Designing a minibinder for ribosomal protein bS6

Target, small ribosomal subunit protein bS6 from Aquificota: MRYYELVFVLKPTLTEEEISSKVESVQSLITSNGGEIYNFEKWGRKELAYPIQNFNSGYYFIINFKTENYELPSKLEYNLRLDEDVIRFLAFKTKPPKKEEVKEETSAEKVEAAE

Starting binder, 82 residues: SREEAIDRGRRALIRYFVARTIGAPPEAFRAAARALFRLPLFRSFSPAERREIFRDMVEIVEENPQFSPEHIRLLRQAFREQ

Backbone model:
């Protein structure tokens, strides 16, 4: 089992609907190839430190996933490289997340069920 | 907890690094690395913790073909300067 983070950046010219569709497509590529997504972050529109394809900003997204398919990061990047709406991306190996959440809701459900 | 705060800080620094260095030409990469090592957040870590964060950054650069050997040299140089 390996843990990965994908950072990807979409063109600032995309509509919200196009963004949602693209994000879902990226998520599906991960899950259909043996990845389990456990965190997703939208950072919004950010100025780039240097222009990319004549864009000075982009929409930043972070996906954390884990997988036993160790070719998944390469396949993901191959597909993203071909996608005209994705202006930057990097998938890199990370440490497993620290486990500080949160059995309280599950514990509360178990207590309720025992009543 | 202190360990959770350290973990959050490390993740934030790595994300800062990646966000600014993806596809960066050598000059922009060097500037981003130097800026990261000057951040108050980075400086708040112990010397041992800073070395661990640096090793994580090196691993990312070495393992990803979007980066070149020049990027590795620039990252190491920026760390030595701090």
């Amino acid at each position: 089992m390996r843990y990965y983070e994908l950072v990807f950046v979409l063109k600032p010219t995309l509509t919200e609907e196009e963004i949602s569709s693209k994000v879902e497509s990226v998520q599906s590529l991960i899950t259909s190839n043996g990845g389990e997504i456990y965190n997703f972050e939208k950072w919004g529109r950010k100025e780039l430190a240097y222009p990319i394809q004549n864009f000075n900003s982009g929409y930043y997204f972070i996906i954390n996933f884990k997988t036993e398919n160790y070719e998944l990061p390469s396949k993901l990047e191959y597909n993203l490289r071909l996608d005209e709406d994705v202006i930057r991306f990097l998938a890199f190996k990370t440490k497993p997340p620290k486990k500080e959440e949160v059995k309280e809701e599950t514990s509360a459900e178990k207590v309720e069920a025992a009543e | 907890s202190r360990e959770e705060a350290i973990d959050r800080g490390r993740r934030a620094l790595i994300r800062y690094f990646v966000a600014r260095t993806i596809g960066a030409p050598p000059e922009a990469f060097r500037a981003a690395a130097r800026a990261l090592f000057r951040l108050p957040l980075f400086r708040s870590f112990s010397p041992a913790e800073r070395r661990e964060i640096f090793r994580d950054m090196v691993e990312i650069v070495e393992e990803n073909p979007q980066f070149s050997p020049e990027h590795i040299r620039l990252l190491r140089q920026a760390f030595r300067e701090q």

The site is a sheet bearing the target's hydrophobic Val7, Leu90 and Phe92, bordered by Trp43, Tyr50 and the acidic Glu5 and Glu41. The binder lays helix 1 and the following loop across it, with helix 4 alongside. All structures and outcomes here come from computer prediction, and real binding may differ. Each mutant alters the running best binder, and its substitutions are kept only if it is predicted to be better.

Does predicted binding get worse or better with p.Glu3Tyr, p.Arg10Leu, p.Asp56Gly and p.Gln66His?

Result: Far worse, most likely. In the starting binder, Glu3 forms a salt bridge with target Lys98, and loop residue Gln66 hydrogen-bonds to the backbone of target Phe89. The mutant cannot be placed reliably on the target, so its contacts offer no explanation.

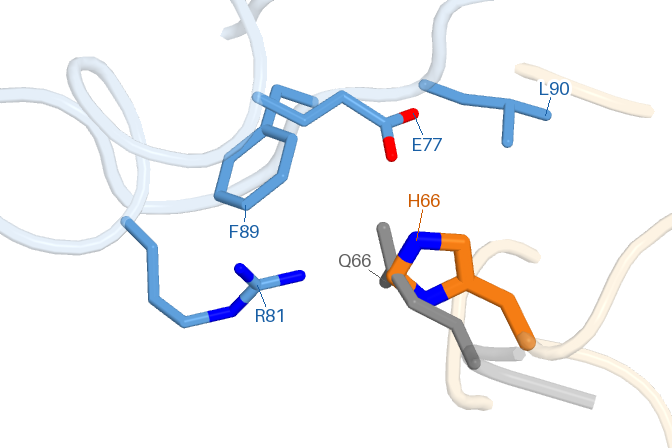
The substitution p.Gln66His near target Phe89 and Leu90, with the old side chain gray, the new one orange and target residues blue. In every panel, a dashed line is a polar contact in that particular model; a bond that most other predictions lack is treated as absent in the text.

Suppose someone swaps in p.Asp7Gln and p.Arg20Ile. Is that an upgrade?

Result: No, a predicted downgrade. In helix 1, Asp7 rests against target Lys98, whereas Gln7 finds no lasting partner. Position 20 only grazes target Tyr50 either way. Losing an acid beside a lysine may contribute.

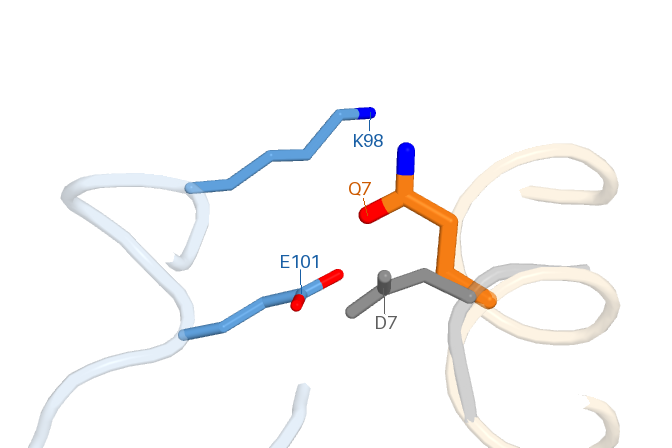
The substitution p.Asp7Gln with target Lys98 and Glu101.

Which direction does binding move with p.Asp56Arg?

Result: Downward, by prediction. Asp56 in helix 4 hardly reaches target Lys95, while Arg56 hydrogen-bonds to the backbone of target Lys93. Binder Asp7 also gains a salt bridge to target Lys98. A positive charge among these lysines may cost more than the new bonds return.

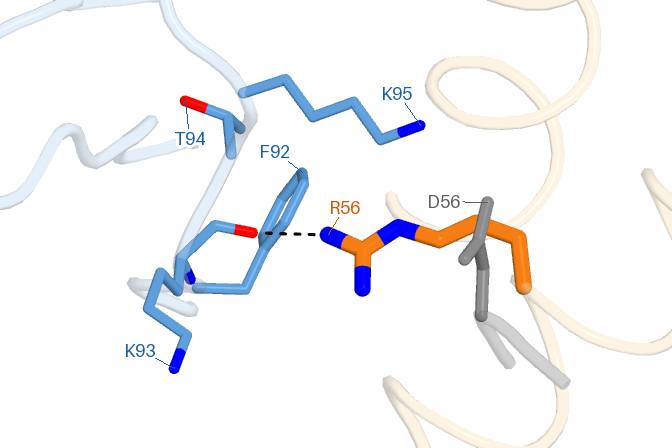
The substitution p.Asp56Arg beside target Lys93 and Lys95.

Is binding expected to get worse or better with p.Ala28Val and p.Glu59Lys?

Result: Most likely neither. Val28 in helix 2 settles against target Tyr50, which alanine only brushes, but the charge reversal in helix 4 removes a salt bridge to target Lys93. Gain and loss may cancel.

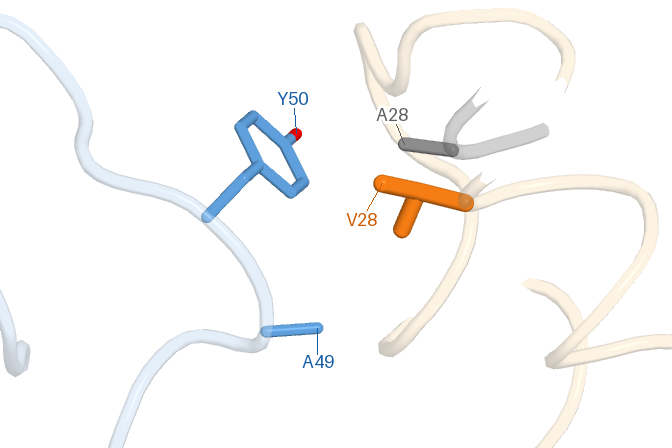
The substitution p.Ala28Val with target Ala49 and Tyr50.

Would swapping in p.Arg10Gly, p.Pro25Met, p.Ile60Leu and p.Asn64His be an upgrade?

Result: No, a large predicted downgrade. Beforehand, binder Pro25, Ile60 and Asn64 lie against target Tyr50, Phe92 and Leu90, respectively. Afterward, no trustworthy bound arrangement emerges. Glycine may weaken helix 1, but the four effects cannot be separated.

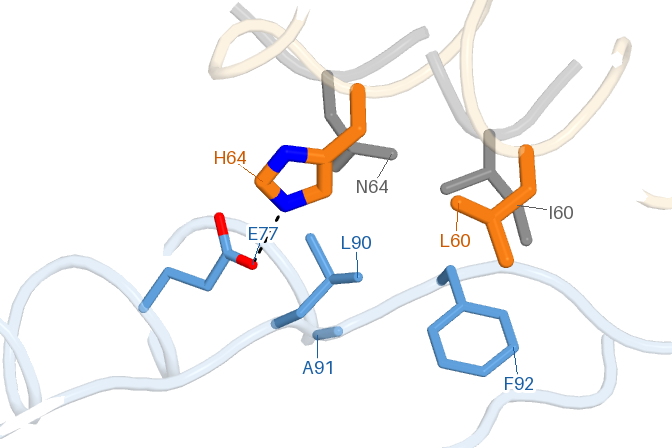
The substitutions p.Asn64His and p.Ile60Leu near target Leu90 and Phe92.

Which way does predicted binding move with p.Thr21Phe and p.Glu59Trp?

Result: Sharply downward. Phe21, at the end of helix 1, loses threonine's faint contact with target Tyr50. Trp59 leans on target Lys93 in place of glutamate's salt bridge. The mutant carrying Lys59 gives up that bridge without net harm, so the bulky rings may be the greater problem.

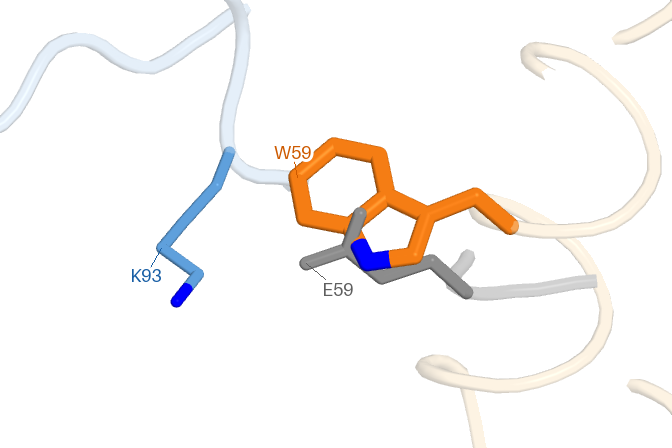
The substitution p.Glu59Trp beside target Lys93.

Does modelled binding get worse or better with p.Ile22Met and p.Asp56Glu?

Result: Better, most likely, and both enter the running best. In the loop after helix 1, Met22 keeps isoleucine's contacts with target Val7, Arg88, Phe89 and Leu90, and its backbone hydrogen bond to Tyr50, though not the one to Arg88. Glu56 has no stable partner. Flexible methionine may fit this largely hydrophobic patch more comfortably, but neither substitution is tested alone.

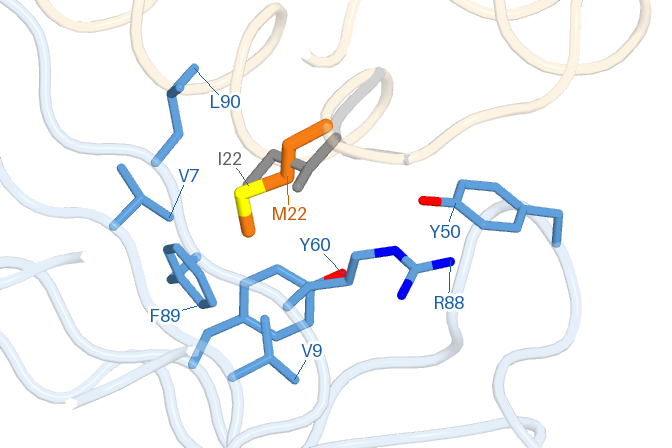
The substitution p.Ile22Met among target Val7, Tyr50, Arg88, Phe89 and Leu90.

Suppose someone introduces p.Ala32Leu. Is that an upgrade?

Result: Yes, a predicted upgrade, and it is carried forward. Ala32 in helix 2 makes no consistent contact, whereas the longer leucine reaches target Ala49. Binder Glu3 also gains packing against target Lys98. The benefit plausibly comes from covering more nonpolar surface at the rim of the site.

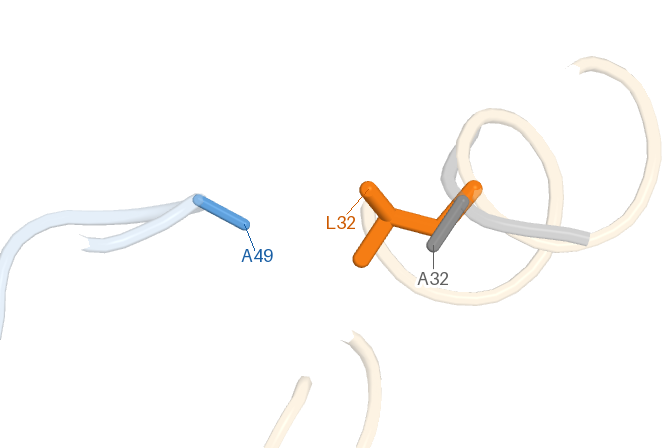
The substitution p.Ala32Leu beside target Ala49.

Which direction does binding take with p.Glu3Tyr, p.Arg11Glu, p.Tyr16Lys and p.Glu56Leu?

Result: Downward, as computed. In helix 1, Tyr3 gives up the salt bridge to target Lys98, and position 11 trades contact with target Pro97 for an acid close to target Glu5. Both changes look electrostatically unfavorable. Lys16 and Leu56 form no lasting contacts.

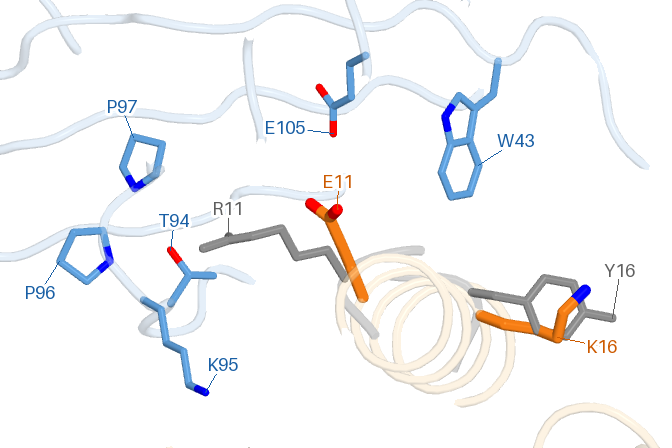
The substitutions p.Arg11Glu and p.Tyr16Lys with target Trp43 and Pro97.

Is predicted binding worse or better with p.Glu56Met and p.Phe67Arg?

Result: Much worse, most likely. Met56 loses a marginal contact with target Lys95, and loop position 67 only skims target Leu90 before and after. Elsewhere, binder Asp7 and Arg15 lose their packing against target Lys98 and Ile62, respectively. The local contacts do not explain so large a drop.

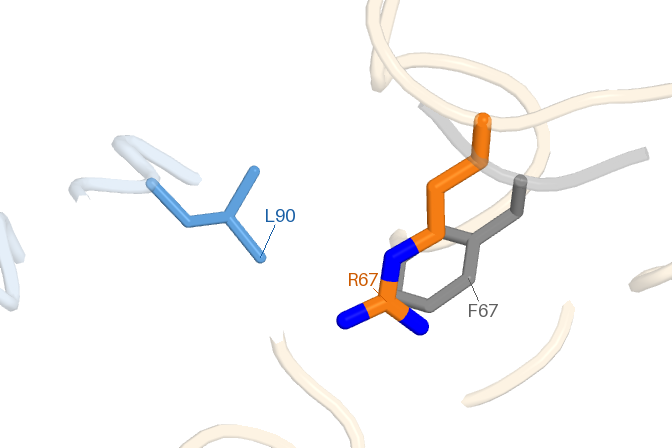
The substitution p.Phe67Arg near target Leu90.

Suppose p.Glu4Ala, p.Asp7Gly, p.Arg15Gln and p.Phe67Leu go in together. Is that an upgrade?

Result: No, a steep predicted downgrade. The acidic start of helix 1 lets go of target Lys98 and Lys99, and Leu67 has no steady partner. Gln15 still meets target Glu5 and Trp43, but lacks arginine's salt bridges to Glu5 and Glu41 and its contact with Ile62. The losses along helix 1 may add up.

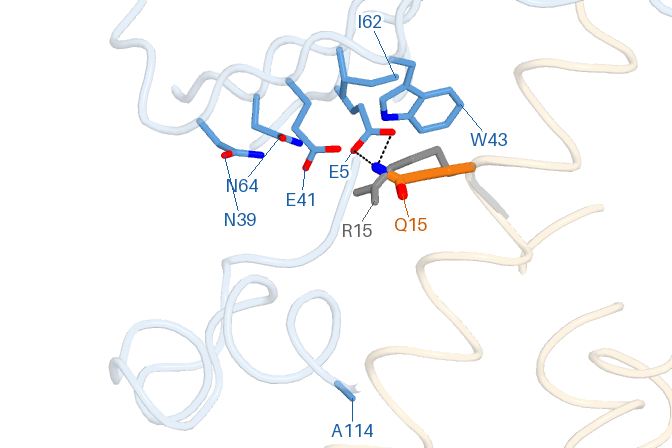
The substitution p.Arg15Gln among target Glu5, Glu41, Trp43 and Ile62.

Where does predicted binding go with p.Glu4His, p.Ala19Pro, p.Pro25Trp and p.Glu56Ile?

Result: Far downward. Pro19 adds target Val7 to alanine's contacts with Trp43 and Tyr60, and Trp25 stays against target Tyr50. However, the binder shifts, and positions 3 and 4 lose their salt bridges to target Lys98 and Lys99. Proline cannot donate a backbone hydrogen bond and may distort helix 1.

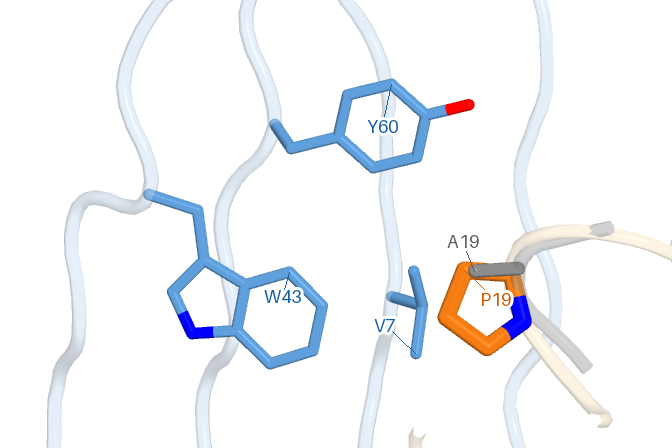
The substitution p.Ala19Pro with target Val7, Trp43 and Tyr60.

Does computed binding get worse or better with p.Ala35Glu?

Result: Most likely neither, so it is not kept here. This helix 2 position has no regular contact with the target as either alanine or glutamate, which may be why it accepts a charge.

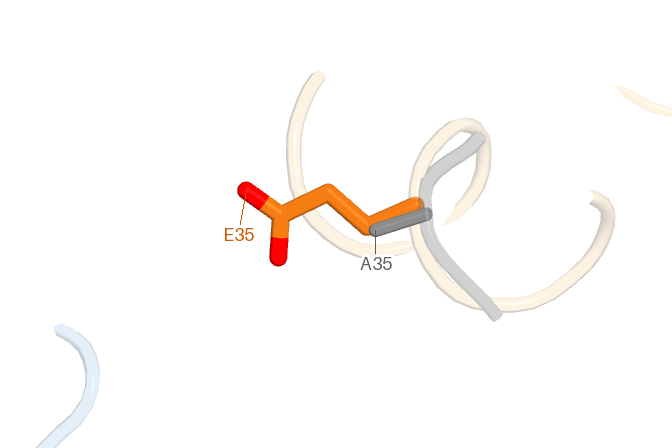
The substitution p.Ala35Glu, with no target residue near enough to draw.

Would p.Arg11Met, p.Arg15Thr, p.Val18Leu and p.Met22Asp together be an upgrade?

Result: No, a severe predicted downgrade. The binder changes position, and residue 11 moves from target Pro97 to Thr94. Thr15 lacks arginine's salt bridges, Leu18 loses target Val7, and Asp22 holds only target Arg88. Replacing methionine with an acid at a hydrophobic patch is a plausible contributor.

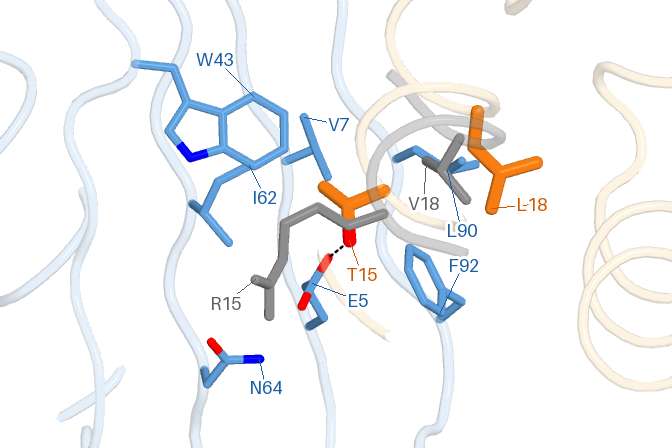
The substitutions p.Arg15Thr and p.Val18Leu with target Glu5, Val7, Trp43, Leu90 and Phe92.

Which direction does binding move with p.Ile6Val, p.Ala35Glu, p.Leu36His and p.Val58Ala?

Result: Upward, by prediction, and all four join the running best. These positions, in helices 1, 2 and 4, make no sustained target contact before or after. Yet binder Ala12 and Arg15 now engage target Ser107, and binder Tyr16 meets target Trp43. The effect seems indirect, perhaps through repacking of the binder's helices. Since p.Ala35Glu alone makes little difference, it is unlikely to be the sole cause.

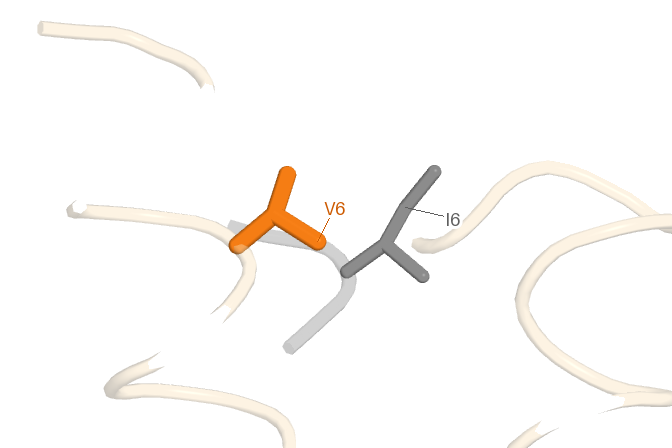
The substitution p.Ile6Val, with no target residue within drawing range.

Is binding expected to be worse or better with p.Arg15Ile and p.Pro40Gly?

Result: Most likely neither, and the running best stands. Ile15 gives up salt bridges to target Glu5, Glu41 and Glu101 but lies against Glu5, Val7, Ile62 and Phe92. In helix 3, Gly40 exchanges packing against target Ala114 and Glu115 for a backbone hydrogen bond to Glu115. Hydrophobic contact at position 15 may compensate for the lost charge pairs.

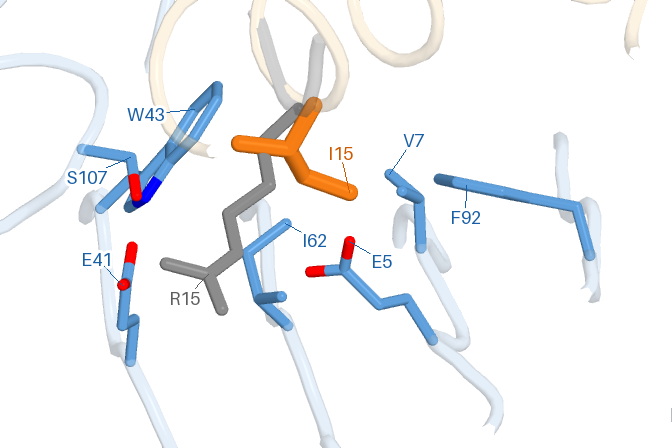
The substitution p.Arg15Ile among target Glu5, Val7, Ile62 and Phe92.

Suppose someone swaps in p.Ala12Lys, p.Arg15Ala, p.Val18Ile and p.Arg20Gly. Is that an upgrade?

Result: No, a large predicted downgrade. Lys12 loses target Ser107, Ala15 retains only target Trp43, and Ile18 loses target Val7. Binder Tyr16 also parts from target Ala108 and Glu112. Alanine offers neither arginine's charge nor isoleucine's bulk, and Gly20 may loosen helix 1, though no single cause is isolated.

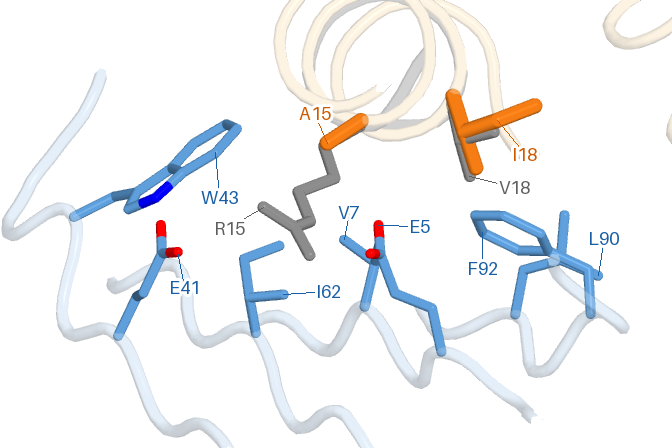
The substitutions p.Arg15Ala and p.Val18Ile with target Val7, Trp43, Leu90 and Phe92.

The overall best design carries p.Ile6Val, p.Ile22Met, p.Ala32Leu, p.Ala35Glu, p.Leu36His, p.Asp56Glu and p.Val58Ala. It is predicted to bind far better than the start, with a confidently modelled interface.

Final binder: SREEAVDRGRRALIRYFVARTMGAPPEAFRALAREHFRLPLFRSFSPAERREIFREMAEIVEENPQFSPEHIRLLRQAFREQ

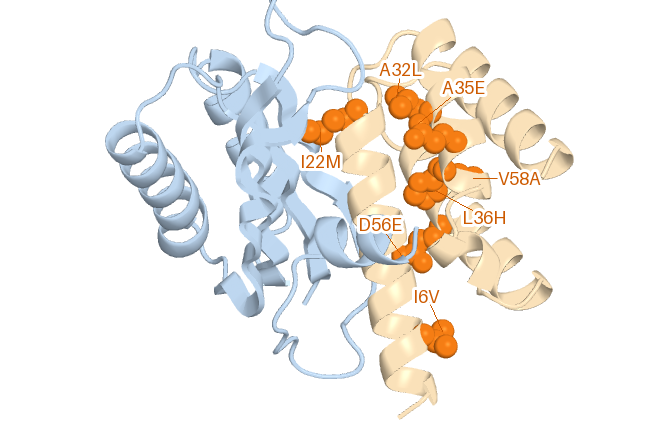
The final complex, with the target pale blue, the binder pale orange and side chains that differ from the start as orange spheres.

The predictions favor a hydrophobic center, with binder Ile14, Val18, Met22 and Ile60 covering the target's Val7, Leu90 and Phe92 patch, and a small Ala19 against target Trp43 and Tyr60. Binder position 15 suits arginine, which pairs with the target's acids, although isoleucine does about as well alongside Gly40. At the rim, binder Pro25 meets target Tyr50, and binder Leu32, reaching target Ala49, supplies the one gain traced to a single substitution.

They also favor acids at binder positions 3, 4 and 7, facing target Lys98 and Lys99. In the best model, binder Ala12, Tyr16 and Leu39 to Leu41 add mostly nonpolar contact with the target's C-terminal end. The predictions disfavor arginine at binder position 56, near the target's lysines. Less certainly, because these changes come in groups, they disfavor acids at binder positions 11 and 22, glutamine, threonine or alanine at 15, side chains larger than valine at 18, and glycine or proline within helix 1.